The starting design was a 92-residue minibinder of four helices, set against the sigma subunit of a fungal AP complex.

Target sequence: MSKIKYLLLLSRQGKVRLIRWYRSYDQREKALILREITTTVLSRKPRMCNILEYQDHKIVYKRYASLFFICGISPEDNELLTLEIIHRFVESMDRYFGNVCELDIIFNFSRAYNILDELIMCDGAFVESSKTSILTSMAIMDSVESNDSLEKVLS

Starting binder: PLSEEERLENSRRLYEKYTGDLKEFEREVKKFGDPEINKAFAKVKEKMLKILEEVKDKALTEEETEEFYDKLSGLNPDLDELLRLLNEAMNQ

Computed backbone of the complex, before any changes:
Amino acid sequence: MSKIKYLLLLSRQGKVRLIRWYRSYDQREKALILREITTTVLSRKPRMCNILEYQDHKIVYKRYASLFFICGISPEDNELLTLEIIHRFVESMDRYFGNVCELDIIFNFSRAYNILDELIMCDGAFVESSKTSILTSMAIMDSVESNDSLEKVLS
Amino acid sequence: PLSEEERLENSRRLYEKYTGDLKEFEREVKKFGDPEINKAFAKVKEKMLKILEEVKDKALTEEETEEFYDKLSGLNPDLDELLRLLNEAMNQ
Repeated sequence: MSKIKYLLLLSRQGKVRLIRWYRSYDQREKALILREITTTVLSRKPRMCNILEYQDHKIVYKRYASLFFICGISPEDNELLTLEIIHRFVESMDRYFGNVCELDIIFNFSRAYNILDELIMCDGAFVESSKTSILTSMAIMDSVESNDSLEKVLS
Repeated sequence: PLSEEERLENSRRLYEKYTGDLKEFEREVKKFGDPEINKAFAKVKEKMLKILEEVKDKALTEEETEEFYDKLSGLNPDLDELLRLLNEAMNQ
């Protein structure tokens, strides 16, 4: 039962393309988190583990093309489920936008946020049952039913 | 290699795609009713329209297509400022 603290989309240059804060952080905390995550994640080599520790929580991230998808989770939360959430978000955007590139996400930021909000509730809880969304339901079901996709992501 | 006619069709598809994306982007940006956001968007819109007019009805070579994408990347400083404002608005 994962509750995500925040989800962040970074470019290779460290620019924020999308951010949702699911926990109450003040502006100093947000700035520090963004600076530390950007520095640490962008400096990691491609073969490094997709999980790292940061202060009192864990960071789970995955690169898809030119973008880094980054989640903060509690130490007791499931990293594998978090990677699945990231994968579902990517697949949902790819199916909705077609050929997903950084500019498509930028110009369609509102729809990218809408897709994310269908997957993760305002308190950071992952929506495990379909609520309603043709694109989200199809992307989620395809991702969940493919053990190979989950195993490839964890390898 | 692509014919001139195929390159022209590709350029027209690029123009239509990004013109449409810009129209939708503007519609969504304006919903906030925020003068600072609108000012930041106007800078992006002006530069993007100039880039788009360069490809309208032209049979772009591979080099010219790469230049087009490089020019779009040149929007990044203005997009970064606009997105900072938009991301703040999306999180209250």

Binder helix 1 lay over the target's F107 and F109, while helix 4 ran along the target strand from R17 to W21. All structures and outcomes here were computed, and none was tested experimentally. Each mutant was made from the parent sequence, meaning the best design up to that point.

## Mutant 1: positions 25 and 77

The substitutions were F to M at position 25, which rested on target F107 and F109, and P to E at position 77, which had no lasting target contact. The mutant was a better predicted binder and became the parent sequence. M25 kept both contacts, though binder Y18 left target F107. Flexible methionine may have fitted better, or removing proline may have steadied helix 4.

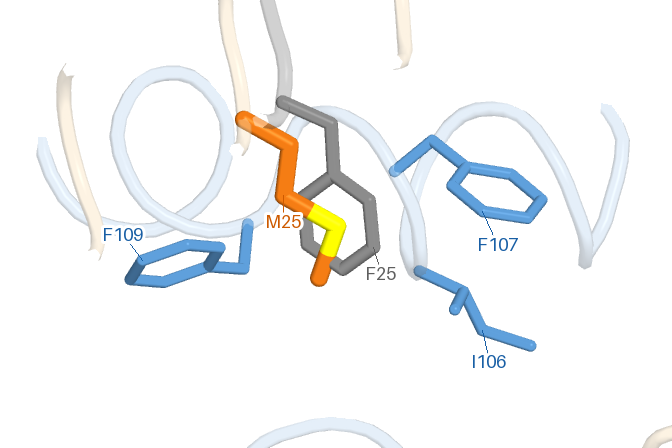
F to M at position 25, with the old side chain in gray, the new in orange and target I106, F107 and F109 in blue. Only one of the repeated predictions is pictured each time, with dashes for its possible hydrogen bonds; the description keeps to bonds found in a majority of the models.

## Mutant 2: positions 25 and 28

M to V at position 25, over target F107 and F109, came with E to T at position 28, which touched target F109 and S110. The modelled interaction got much weaker, and the binder could not be placed reliably. Both replacements are short and β-branched, which may have cost reach and helix stability.

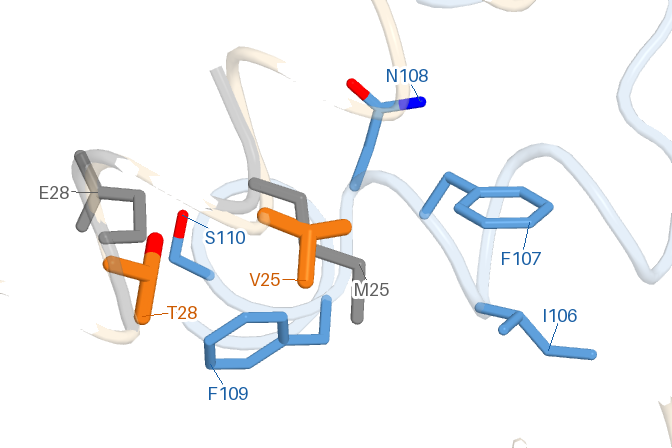
M to V at position 25 and E to T at position 28, overlaid on the earlier pose beside target F107, F109 and S110.

## Mutant 3: position 91

N to I at position 91 replaced a residue that hydrogen-bonded to the backbone of target I19 and W21 and leaned on W21. This was predicted to be severely damaging. No dependable binding arrangement emerged, probably because isoleucine's side chain cannot hydrogen-bond to a strand edge.

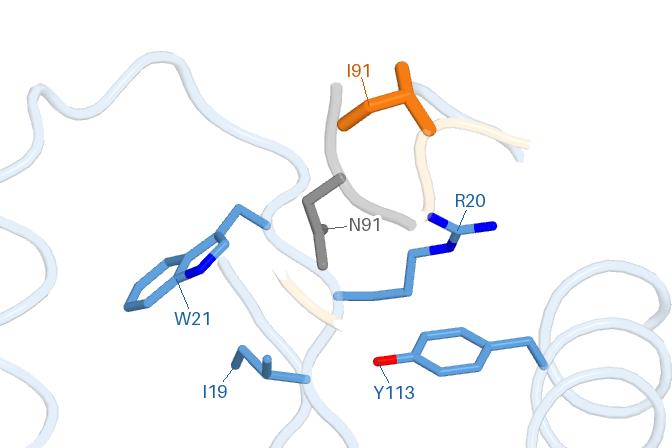
N to I at position 91, overlaid on the earlier pose beside target I19 and W21.

## Mutant 4: position 87

Before the substitution of N to W at position 87, the asparagine touched target I19 and hydrogen-bonded to target Y113. The result was a far poorer predicted binder, with an uncertain placement. Tryptophan was probably too bulky to reproduce that close polar contact.

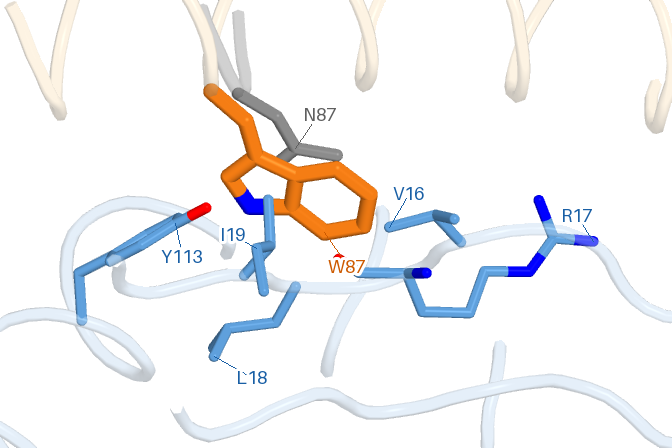
N to W at position 87, overlaid on the earlier pose beside target I19 and Y113.

## Mutant 5: positions 25 and 74

M to F at position 25 restored the original ring over target F107 and F109, alongside G to D at position 74, which had no persistent target partner. The pair was predicted to impair binding. F25 met the same two rings, while target E145 gained a salt bridge with binder K31 but sat near the like-charged binder E28. Together with mutant 1, this hinted at a preference for M25, though neither comparison isolated it.

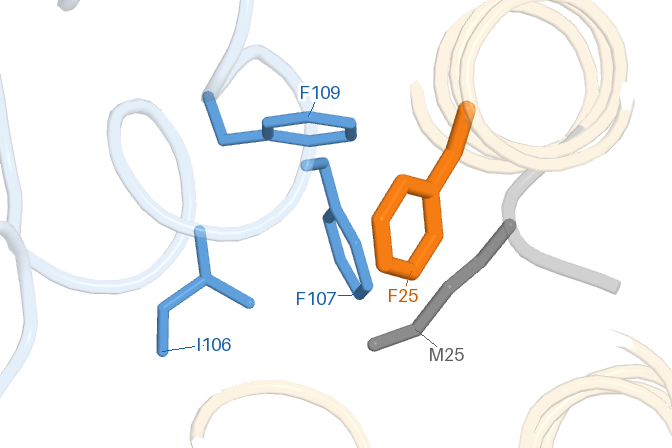
M to F at position 25, with target F107 and F109.

## Mutant 6: positions 25 and 48

M to G at position 25 and M to A at position 48 trimmed two residues that lay against target F107, the former also against F109. The modelled interaction became far weaker. Both replacements only grazed those rings, and binder D80 lost its salt bridge to target R17. Binder Y18 and L22 now reached F107, but apparently could not make up for the missing hydrophobic bulk.

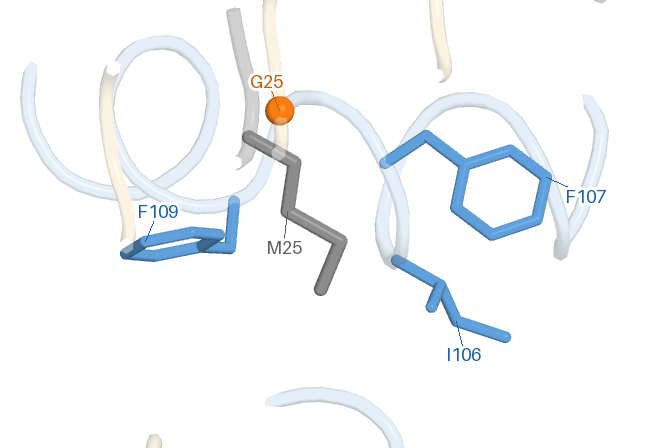
M to G at position 25, with target F107 and F109.

## Mutant 7: position 83

L to F at position 83 enlarged a residue nestled against target R17 and I106. It was predicted to impair binding greatly. F83 kept I106 but traded R17 for target F109, suggesting that the ring did not fit where leucine had sat.

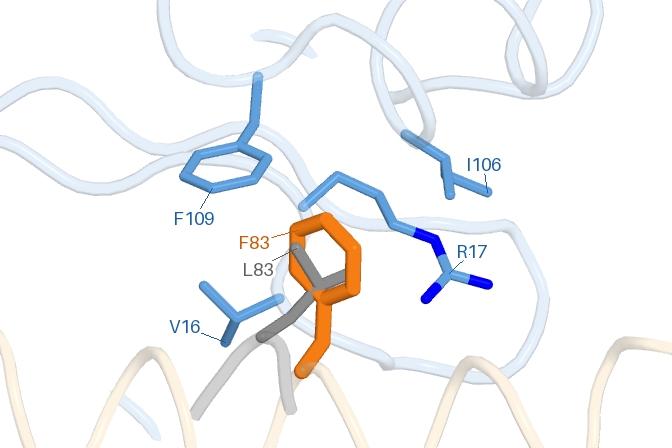
L to F at position 83, with target R17, I106 and F109.

## Mutant 8: positions 44 and 91

V to F at position 44, which just brushed target F107, accompanied N to S at position 91, which bonded to the backbone of target I19 and W21. This mutant was a much poorer predicted binder and found no convincing position on the target. Serine may have been too short to make both bonds, or F44 may have crowded the binder's core.

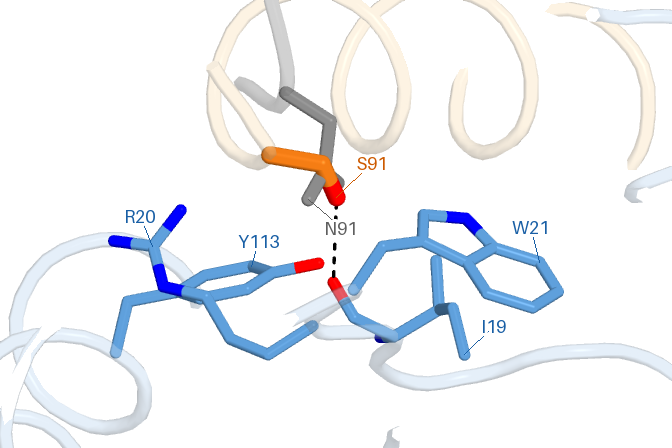
N to S at position 91, with target I19 and W21.

## Mutant 9: positions 87 and 91

N to H at position 87 and N to Q at position 91 altered the hydrogen-bond partners of target Y113 and the target strand, respectively. The combination was predicted to be highly damaging, leaving the binder's placement unresolved. Both replacements can hydrogen-bond, so exact length and shape probably mattered at one or both sites.

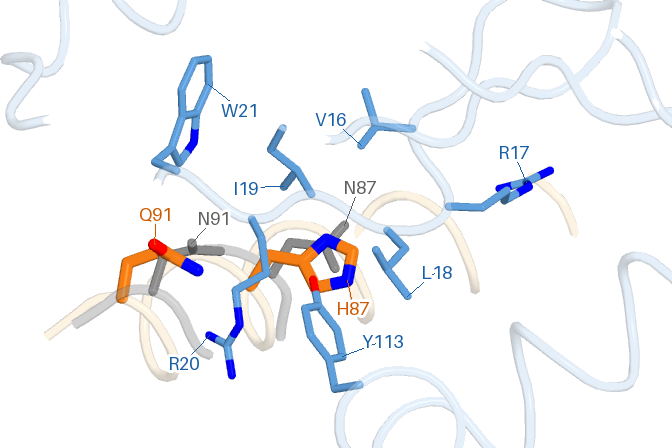
N to H at position 87 and N to Q at position 91, overlaid on the earlier pose beside target I19, W21 and Y113.

## Mutant 10: positions 32 and 83

F to Q at position 32, which touched target F109, was paired with L to Q at position 83, which touched target R17 and I106. The modelled interaction weakened sharply. Q32 hardly reached F109, and Q83 gave up I106 while hydrogen-bonding to R17's side chain and backbone. The new polar bonds apparently did not repay the lost hydrophobic packing.

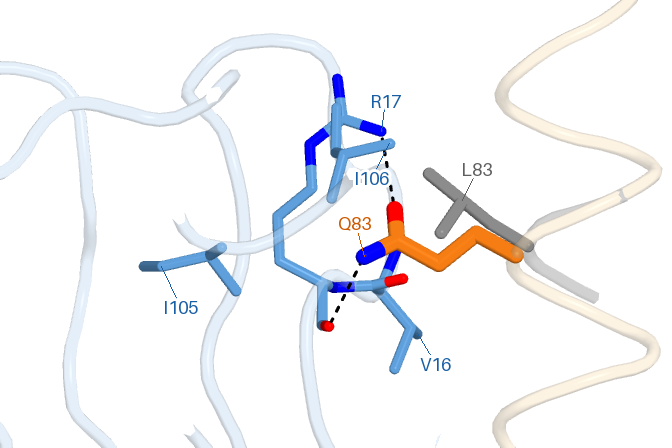
L to Q at position 83 beside target R17 and I106, with the old binder overlaid on the new pose.

## Mutant 11: positions 21 and 91

D to Q at position 21 removed a negative charge near target D104, and N to Y at position 91 replaced the amide bonded to the target strand. A far poorer predicted binder resulted, with no trustworthy placement. As in every other mutant at position 91, losing the backbone hydrogen bonds was a plausible cause, though Q21 was not tested alone.

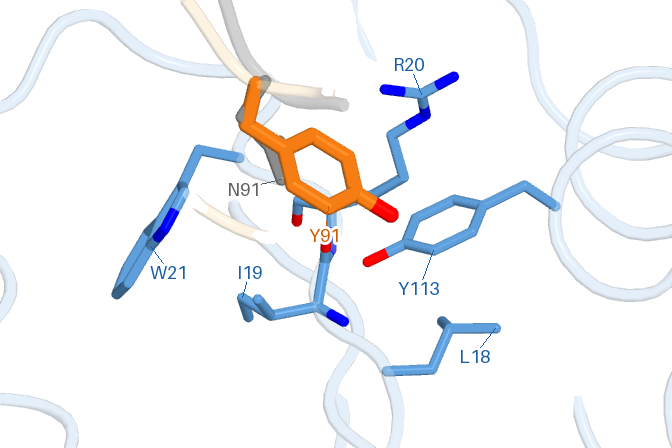
N to Y at position 91, overlaid on the earlier pose beside target I19 and W21.

## Mutant 12: position 48

M to F at position 48 changed a helix 2 residue lying against target F107. It was predicted to be tolerated, with little net change, and was not carried forward. F48 still met F107, suggesting that either large hydrophobic side chain could serve.

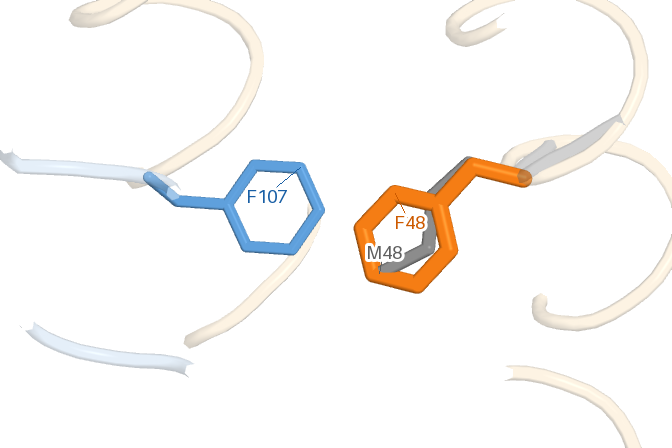
M to F at position 48 beside target F107, with the old binder overlaid on the new pose.

## Mutant 13: position 79

The substitution was L to Y at position 79, where leucine contacted target I106 and F107. The modelled interaction got stronger, and this became the parent sequence. Y79 kept both contacts and added target L103, so the larger ring probably covered this hydrophobic patch more fully. Meanwhile, target R17 exchanged its salt bridge with binder D80 for a hydrogen bond with binder N76.

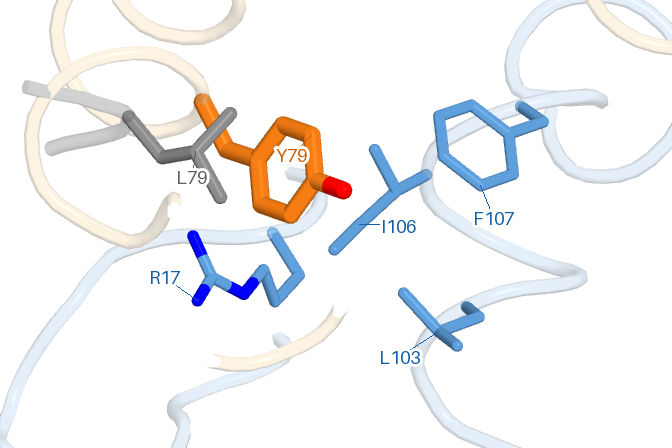
L to Y at position 79, with target R17, L103, I106 and F107.

## Mutant 14: positions 28 and 72

E to M at position 28, which touched target F109 and S110 and lay near target E145, came with L to V at position 72, which touched target L103. Together they were predicted to impair binding severely. The placement was too uncertain for contacts to explain why. Glutamate may have suited the polar S110, or valine may have destabilized helix 3.

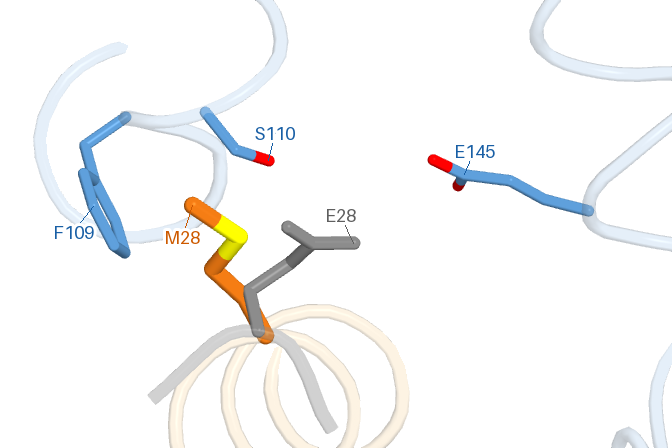
E to M at position 28, with target F109, S110 and E145.

## Mutant 15: positions 21 and 72

D to Y at position 21 replaced an acid that touched target F107 and sat near the like-charged target D104, while L to A at position 72 shortened a residue facing target L103. The pair was predicted to be advantageous and entered the parent sequence. Y21 hydrogen-bonded to D104 and lay against target D104, F107 and N108. A72 still touched L103, joined by binder Y69, and binder L22 and V44 closed on F107. Trading repulsion for a hydrogen bond likely helped, though the smaller A72 may also have allowed a closer fit.

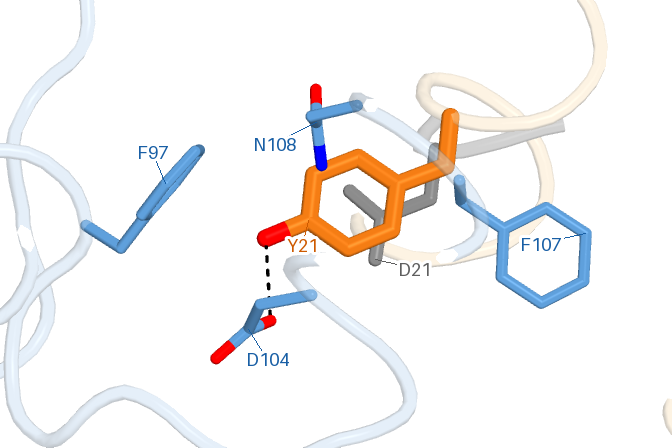
D to Y at position 21, with target D104, F107 and N108.

## Mutant 16: positions 17 and 21

K to Q at position 17 and Y to R at position 21 changed the residues that held target D104 by a salt bridge and a hydrogen bond, respectively. This was a poorer predicted binder, so the parent sequence stayed. Q17 made no lasting contact, and R21 formed a salt bridge with D104, keeping target F107 but losing N108. Binder E77 also lost its salt bridge to target K15. One arginine apparently could not do the work of both lysine and tyrosine.

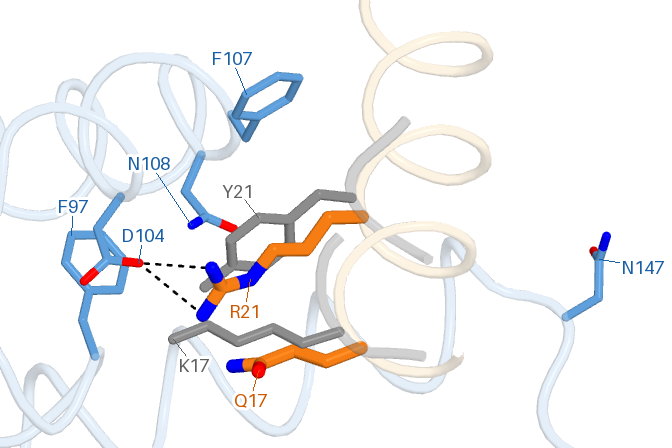
K to Q at position 17 and Y to R at position 21, with target D104, F107 and N108.

## The resulting design

Mutant 15 was the best overall, a far better predicted binder than the start, with a confidently modelled interface. It carried M25 and E77 from mutant 1, Y79 from mutant 13, and its own Y21 and A72.

Final binder: PLSEEERLENSRRLYEKYTGYLKEMEREVKKFGDPEINKAFAKVKEKMLKILEEVKDKALTEEETEEFYDKASGLNEDYDELLRLLNEAMNQ

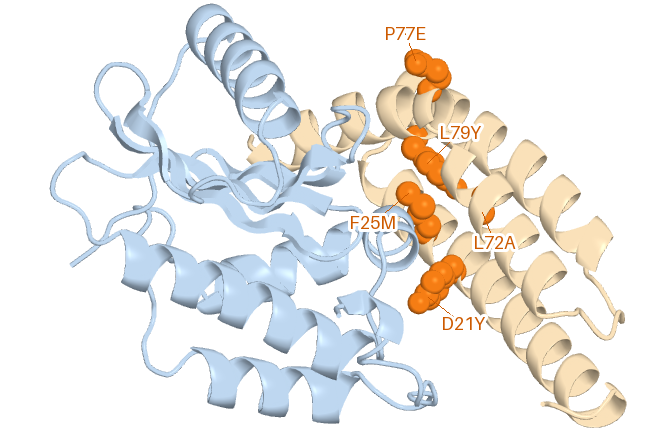
The final complex, with the target in pale blue, the binder in pale orange and side chains that differ from the start as orange spheres.

## What this target wants

The predictions favored broad hydrophobic cover of target L103, I106, F107 and F109. On the binder, that meant methionine at position 25, methionine or phenylalanine at 48, tyrosine at 79 and leucine at 83, supported by F32, L86 and M90.

They also favored precise polar contacts, above all binder N87 with target Y113 and binder N91 with the target strand's backbone. Target D104 was best served by binder K17 and Y21 together, and target K15 paired with the acidic binder residues E77 and D80.

The clearest things to avoid were replacing either asparagine and putting phenylalanine at position 83. Shrinking positions 25 and 48, making 32 and 83 polar, and replacing binder E28 also looked unfavorable, although those warnings came only from paired substitutions.